Reading a minibinder's interface with a ribosomal protein acetyltransferase

The starting design is a 69-residue minibinder with two helices and two strands. The helices rest against its target, the [ribosomal protein bS18]-alanine N-acetyltransferase from Cyanobacteriota, while the strands pair with the target's backbone.

Target sequence: MGNLGGDAGLPTSTQQSSTSLIGLGCLWAIAEEAHITVLAIDPAYRQLGLGQAILYALLVSANKRGLEWATLEVRAGNAAAIRLYEKFGFREVGRRKRYYSDGEDALILWRSGLQKPEFRLWVQEGDREVRDRLRESNYEISLEPALQTSFTEIS

Starting design: MSKEQKKIYKRLLEYLQKLEKEGITEENSKEILSYIDKVIKKYEINEYVQINLVNGKMLMRKKKSKPPQ

Predicted structure:
């Protein structure tokens, strides 16, 4: 793991917790766009559908906020992430040469239609499939109330 | 996105992609959450979603950033 640096690297060792982070996704709402800035899954928990679960939650949030499309940047060589995003309806619309500090290109992907009527059913079907997949591996994700409400109130 | 926001987003993405390779452990998870919370507050990331193991059970949570000062 890289050093976070100066004031951004403040450790959390002063707090006791039994919580272990295994997945994370982040969203910026800018104008009418949802910018998905992070999607990361602990390698020990890959291939269970957790990335899909997070991505549905982020797109539900984007829909609830009235955003029209989602965008993200992904390493051109990250075939697994690209495949995931394409499954979710993202399509390549651009490329930034030597975008990352190691010289790798970034692909720019967009997913439109967040406010179309089809979005609600698409999410409901996909969320069900992810939950079924998790149950096949003997896992269940509990949703905190605010997030559960977001899924039930998709427009 | 401003030039500063692009640099910070790129740095954050590289950090999390490295973390994806090395794993999220109980020891480093607190540091990760603190860093992400700080970035969200400073750079107007409006929302993040996380999955935690809490006493062996998976919990998905959503948090919204506070407005910047």
């Amino acid at each position: 793991m890289g050093n976070l640096g100066g004031d951004a690297g403040l450790p959390t060792s002063t707090q006791q917790s039994s919580t272990s982070l295994i997945g994370l996704g982040c969203l910026w709402a800018i104008a009418e766009e949802a910018h998905i800035t992070v999607l990361a899954i602990d390698p020990a928990y890959r291939q269970l559908g957790l990335g899909q679960a997070i991505l549905y939650a982020l797109l539900v949030s984007a829909n609830k906020r009235g955003l029209e499309w989602a965008t993200l940047e992904v390493r051109a060589g990250n075939a697994a992430a690209i495949r995931l995003y394409e499954k979710f309806g993202f399509r390549e619309v651009g490329r930034r040469k030597r975008y990352y500090s190691d010289g790798e290109d970034a692909l720019i992907l967009w997913r439109s239609g967040l406010q179309k009527p089809e979005f609600r059913l698409w999410v409901q079907e996909g969320d069900r499939e992810v939950r079924d997949r998790l149950r096949e591996s003997n896992y269940e994700i509990s949703l905190e109330p605010a997030l559960q409400t977001s899924f039930t109130e998709i427009s | 996105m401003s030039k500063e926001q692009k640099k910070i987003y790129k740095r954050l993405l590289e950090y999390l992609q490295k973390l994806e390779k090395e794993g999220i452990t109980e020891e480093n998870s607190k540091e990760i959450l603190s860093y992400i919370d700080k970035v969200i507050k400073k750079y107007e990331i409006n929302e993040y979603v996380q999955i935690n193991l809490v006493n062996g059970k998976m919990l998905m949570r959503k948090k919204k950033s506070k407005p910047p000062q």

All structures and effects described here come from computation, not experiment. Each design is compared with the incumbent, the best design so far. Residues belong to the binder unless identified as the target's.

Would you expect Lys30→His to help this binder engage the target? No, predicted engagement is about the same. Lys30, in the second helix, rests against target Gln15, whereas histidine finds no lasting partner. That contact appears dispensable, and the starting design remains the incumbent.

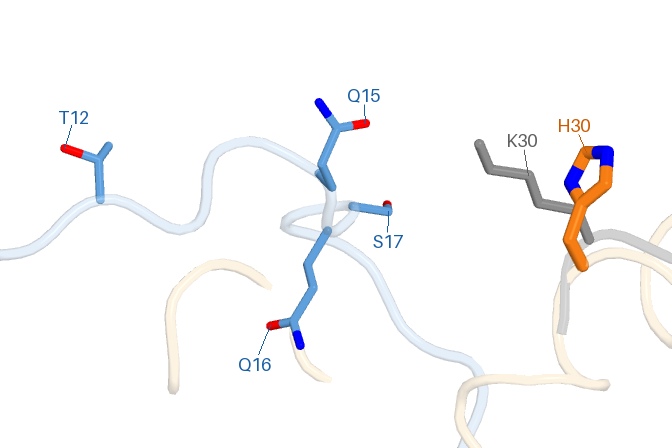
Lys30→His, with the old side chain gray, the new one orange, and target Thr12, Gln15, Gln16 and Ser17 blue. The close-ups each come from a single predicted structure, whose polar contacts are dashed; the discussion ignores those that don't recur across predictions.

Does Tyr15→Leu with Ser34→Thr leave binding unchanged? Yes, roughly, in the prediction. Neither helical position holds the target before or after. The binder shifts, bringing Ile32 against target Leu24 but drawing Met60 off target Ile54, so gains and losses may cancel. Neither substitution is kept.

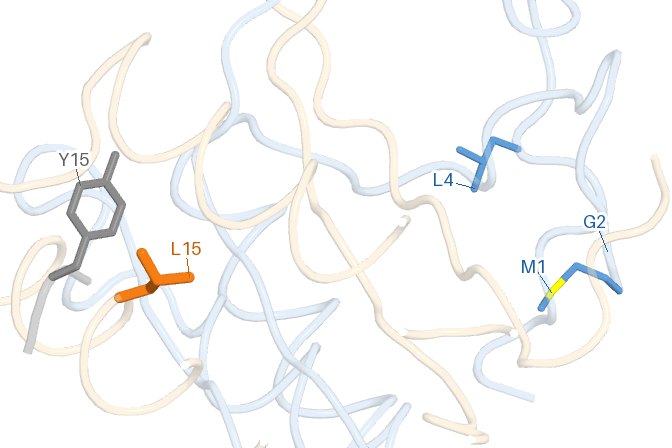
Tyr15→Leu with target Met1, Gly2 and Leu4.

Which way, if any, does Gln5→Glu move binding? No clear change is predicted. Gln5, in the first helix, lies against target Trp28, which glutamate only grazes. Loosening this contact seems tolerable, but the incumbent stays.

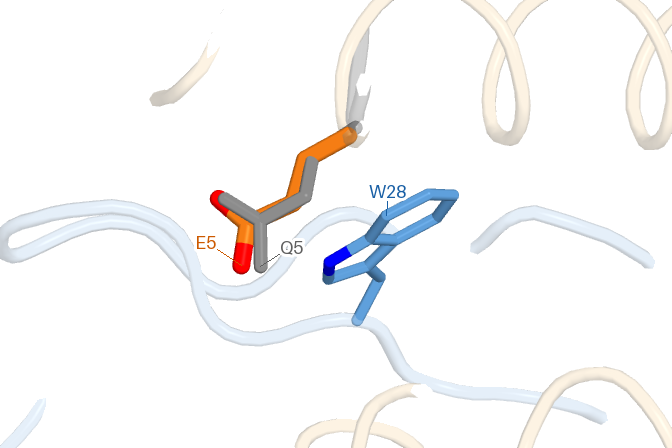
Gln5→Glu with target Trp28, the old binder overlaid on the new pose.

Does Ile51→Tyr make the binder stick better? No, predicted binding is far worse. Ile51, in the first strand, pairs with the backbone of target Ile22 and Gly23 and nestles among target Ile22, Leu50 and Ile54. The variant cannot be placed reliably, perhaps because this hydrophobic pocket will not accept a large ring.

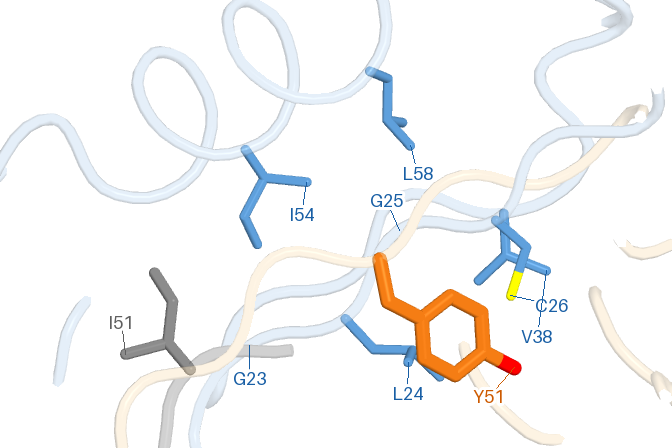
Ile51→Tyr overlaid on the earlier pose, with target residues including Gly23, Ile54 and Leu58.

Would you expect Ser34→Glu to help engagement? No, it seems unaffected in the model. Neither side chain at this second-helix position keeps in touch with the target, so the added charge has no evident partner. Serine stays.

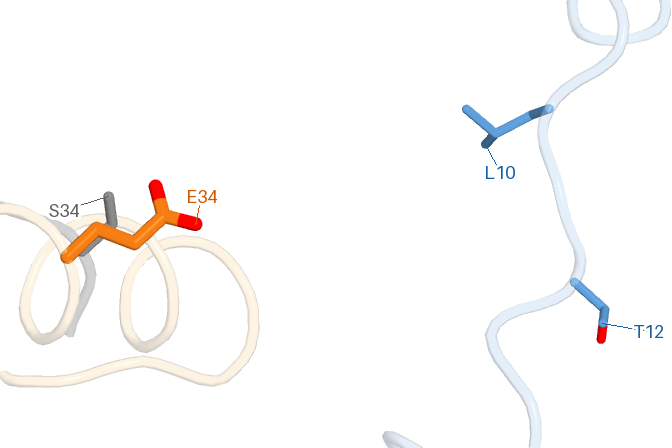
Ser34→Glu with target Leu10 and Thr12.

Does Lys38→Ile leave binding unchanged? No, predicted binding goes down. Lys38, also in the second helix, has no stable target contact, yet the variant's placement becomes uncertain. The contacts do not explain this loss.

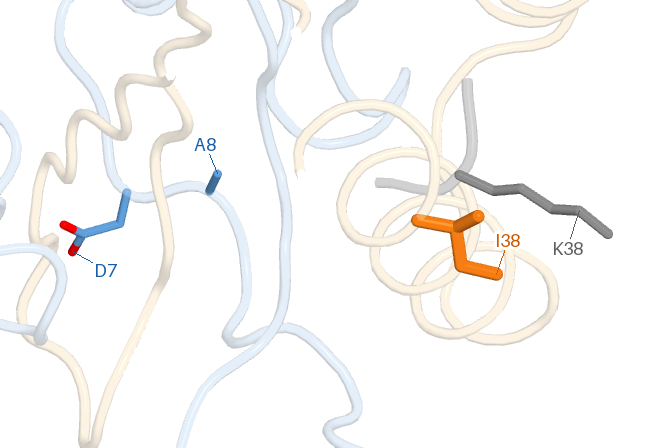
Lys38→Ile with target Asp7 and Ala8.

For Tyr15→Leu alone, does binding move in either direction? It is predicted to stay about level, so tyrosine remains. Neither residue engages the target steadily. The binder again shifts, gaining a hydrogen bond from Asn52 to the backbone of target Ser20 while Val49 leaves target Ala57.

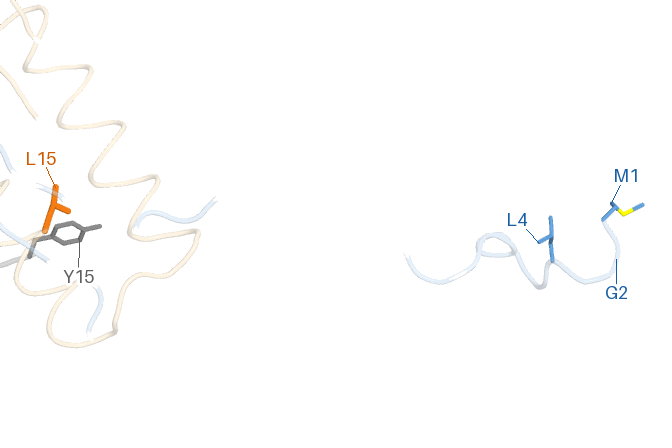
The single substitution Tyr15→Leu with target Met1, Gly2 and Leu4.

Does Ile51→Met give the binder a better hold? No, predicted binding is worse. Methionine is hydrophobic too, but the fit among target Ile22, Leu50 and Ile54 gives way to an uncertain placement. Taken with tyrosine, this suggests that isoleucine's compact, branched, strand-favoring shape matters.

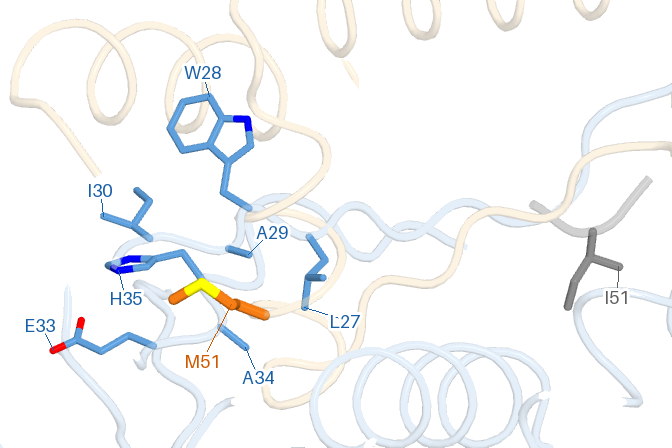
Ile51→Met overlaid on the earlier pose, with target residues including Leu27, Trp28 and His35.

Would you expect Leu16→Gln with Tyr43→Glu to help? Yes, predicted binding improves greatly, and this becomes the incumbent. In the first helix, Gln16 retains leucine's contact with target Val38. In a loop, Glu43 gives up tyrosine's faint touch on target Trp28. Elsewhere, Tyr9 gains a hydrogen bond to target His35, and Gln17 to the backbone of target Ser101. The helix may be better seated, but neither substitution can be credited alone.

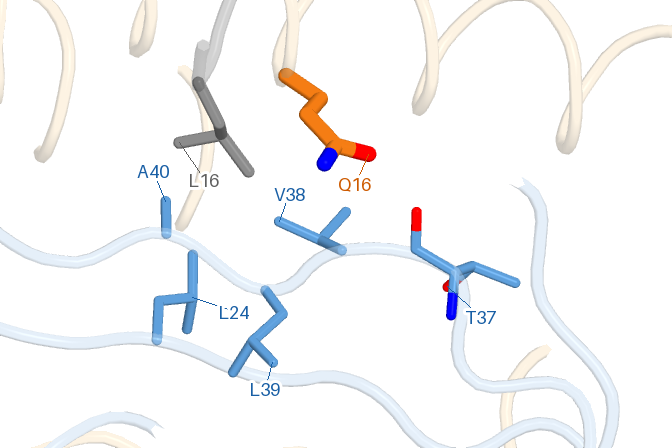
Leu16→Gln with target Leu24, Thr37, Val38, Leu39 and Ala40.

Does Leu53→Asn leave binding unchanged? Yes, the prediction is much the same, and leucine stays. Both residues pair the first strand with target Ser20 and touch target Ile22. Asparagine trades packing against target Tyr45 for a hydrogen bond to it, apparently an even exchange.

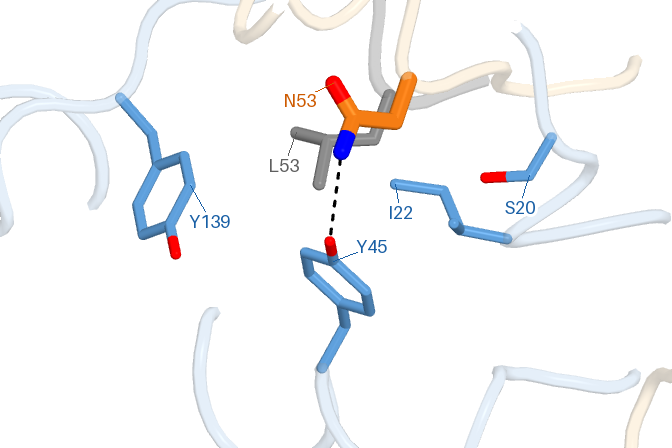
Leu53→Asn with target Ser20, Ile22, Tyr45 and Tyr139.

In which direction, if any, does Asn46→Phe take binding? Sharply upward in the prediction, giving a new incumbent. At the start of the first strand, Asn46 hydrogen-bonds to target Leu27, Ala29 and Arg65. Phenylalanine instead lies against target Cys26 and Trp28. Covering these largely nonpolar side chains with a ring probably outweighs the lost bonds.

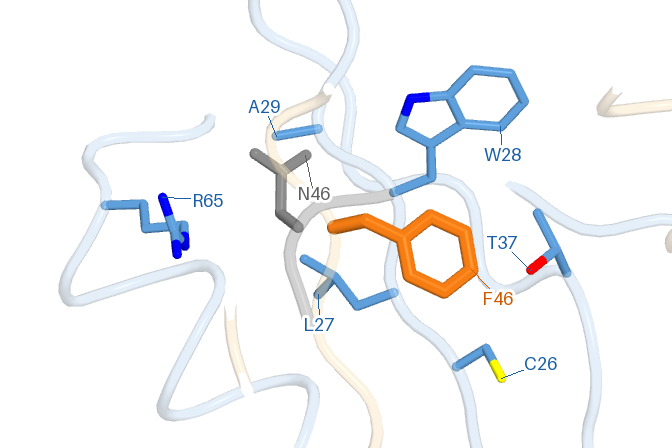
Asn46→Phe with target Cys26, Leu27, Trp28, Ala29, Thr37 and Arg65.

Does Ile36→Arg make the binder stick better? No, it is expected to bind far worse. Ile36, in the second helix, touches target Cys26 in the incumbent. Arginine makes no lasting contact, and Ile32 also loses target Leu24. A long, charged side chain seems ill suited to this nonpolar patch.

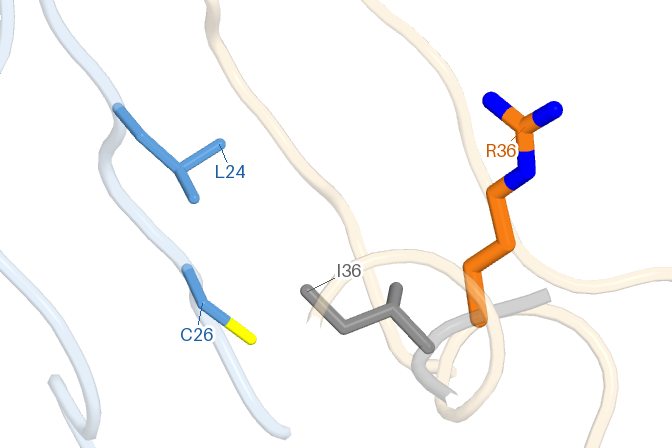
Ile36→Arg with target Leu24 and Cys26.

Would you expect Glu26→Val to aid engagement? No, it is predicted to hinder it severely. Glu26, in the second helix, has no regular target partner, while valine reaches target Pro11. However, hydrogen bonds from Gln17 to target Ser101 and from Glu44 to target Trp28 disappear. These distant losses may matter more, though their cause is unclear.

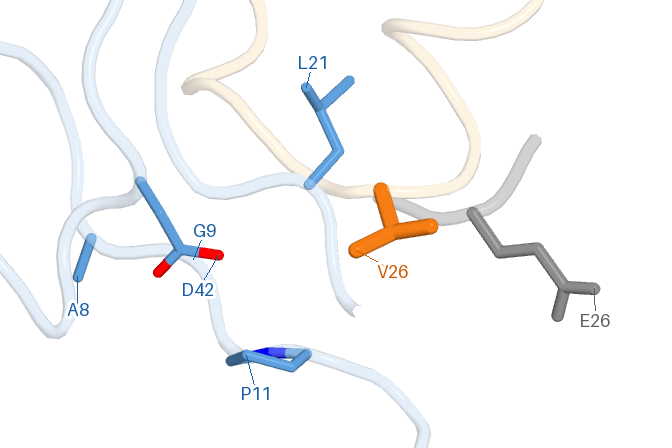
Glu26→Val with target Ala8, Gly9, Pro11, Leu21 and Asp42.

Does Ile45→Gly leave binding unchanged? No, predicted binding goes up, and glycine joins the incumbent. This loop position loses its packing against target Ala29 and Arg65, but its backbone keeps a hydrogen bond to the former and adds one to the latter. Glycine's flexibility may let the loop settle more comfortably.

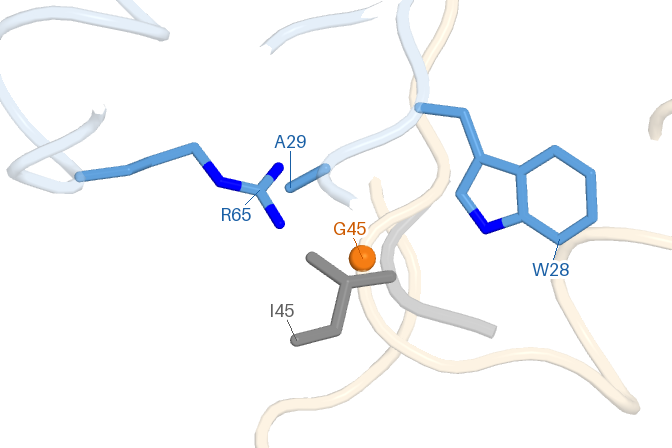
Ile45→Gly with target Trp28, Ala29 and Arg65.

For Tyr48→Phe with Ile51→Gln, which way does binding go, if it moves? Steeply downward, by prediction. The binder shifts, and both first-strand positions disengage: 48 from target Leu24 and Cys26, and 51 from its pocket and backbone partners. Polar glutamine in a hydrophobic site is a plausible cause, but the substitutions are not tested separately.

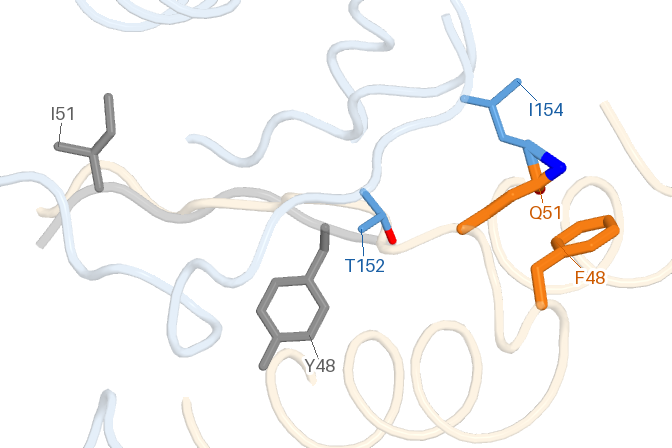
Tyr48→Phe and Ile51→Gln with target Thr152 and Ile154, the old binder overlaid on the new pose.

Does Leu13→Ser with Leu53→Val tighten the binder's hold? No, modelled binding is worse. Leu13, in the first helix, leans on target Tyr99 and Tyr100, which the small, polar serine hardly reaches, and Gln17 loses its bonds to target Ser101. Val53 preserves leucine's contacts, so suspicion falls on position 13, without proof.

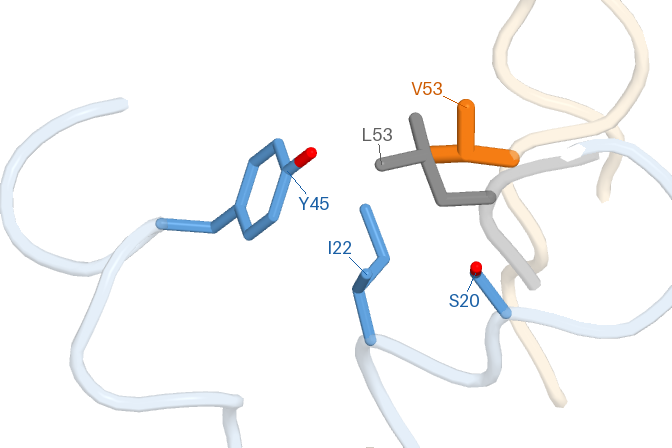
Leu53→Val with target Ser20, Ile22 and Tyr45.

Would you expect Tyr9→Lys with Gly45→Ile to help? No, predicted engagement weakens. Tyr9, in the first helix, fits against target Trp28, His35 and Thr37 and hydrogen-bonds to target His35 and Glu73. Lysine instead forms a salt bridge with target Glu73 but sits near the like charge of target Arg96. Ile45 loses the backbone bond to target Arg65 and undoes an earlier gain, so lysine's own effect is uncertain.

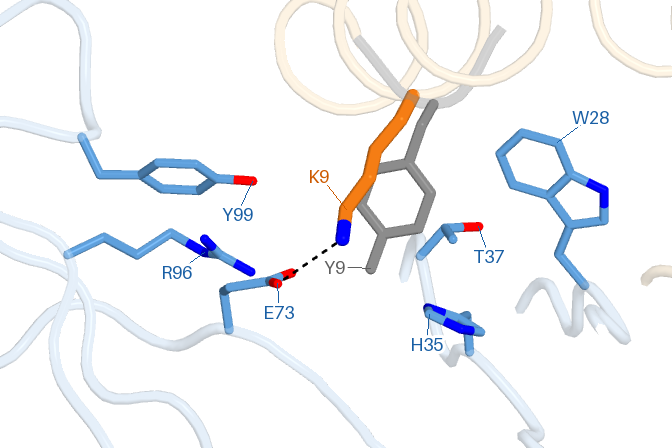
Tyr9→Lys with target Trp28, His35, Thr37, Glu73, Arg96 and Tyr99.

The best design overall carries Leu16→Gln, Tyr43→Glu, Ile45→Gly and Asn46→Phe. It is predicted to bind far better than the start, with a confidently modelled interface.

Final design: MSKEQKKIYKRLLEYQQKLEKEGITEENSKEILSYIDKVIKKEEGFEYVQINLVNGKMLMRKKKSKPPQ

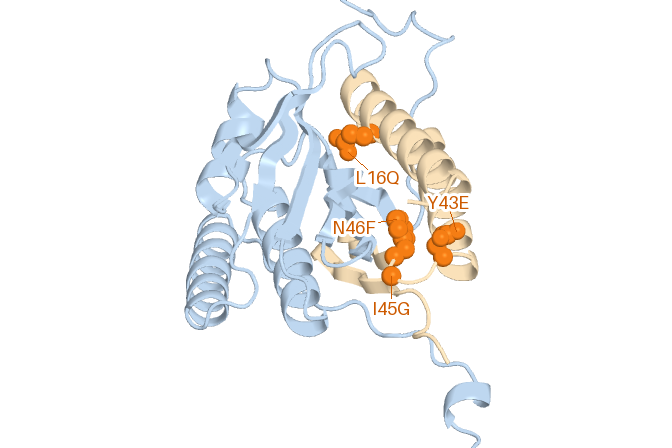
The final complex, with the target pale blue, the binder pale orange and side chains that differ from the start as orange spheres.

Against this target, the predictions favor a first strand paired with the target backbone from Ser20 to Leu27, and isoleucine at binder position 51 filling the hydrophobic pocket. They favor phenylalanine at 46 against target Cys26 and Trp28, flexible glycine beside it at 45, and a nonpolar side chain at 36. The second strand also pairs with the target through Met58 and Met60, though no substitution tests them.

Along the first helix, the favored design has Gln16 on target Val38, a choice supported only together with Glu43 in the loop. It retains aromatic Tyr9 and hydrophobic Leu13, whose support also comes from paired substitutions, and Gln17 bonded to target Ser101. Positions 5, 15, 30 and 34 tolerate the replacements tried, and 53 accepts asparagine. The predictions argue against larger or polar residues at 51, arginine at 36, and branched hydrophobic replacements for Glu26 or Lys38, even though neither of those charged residues holds the target directly.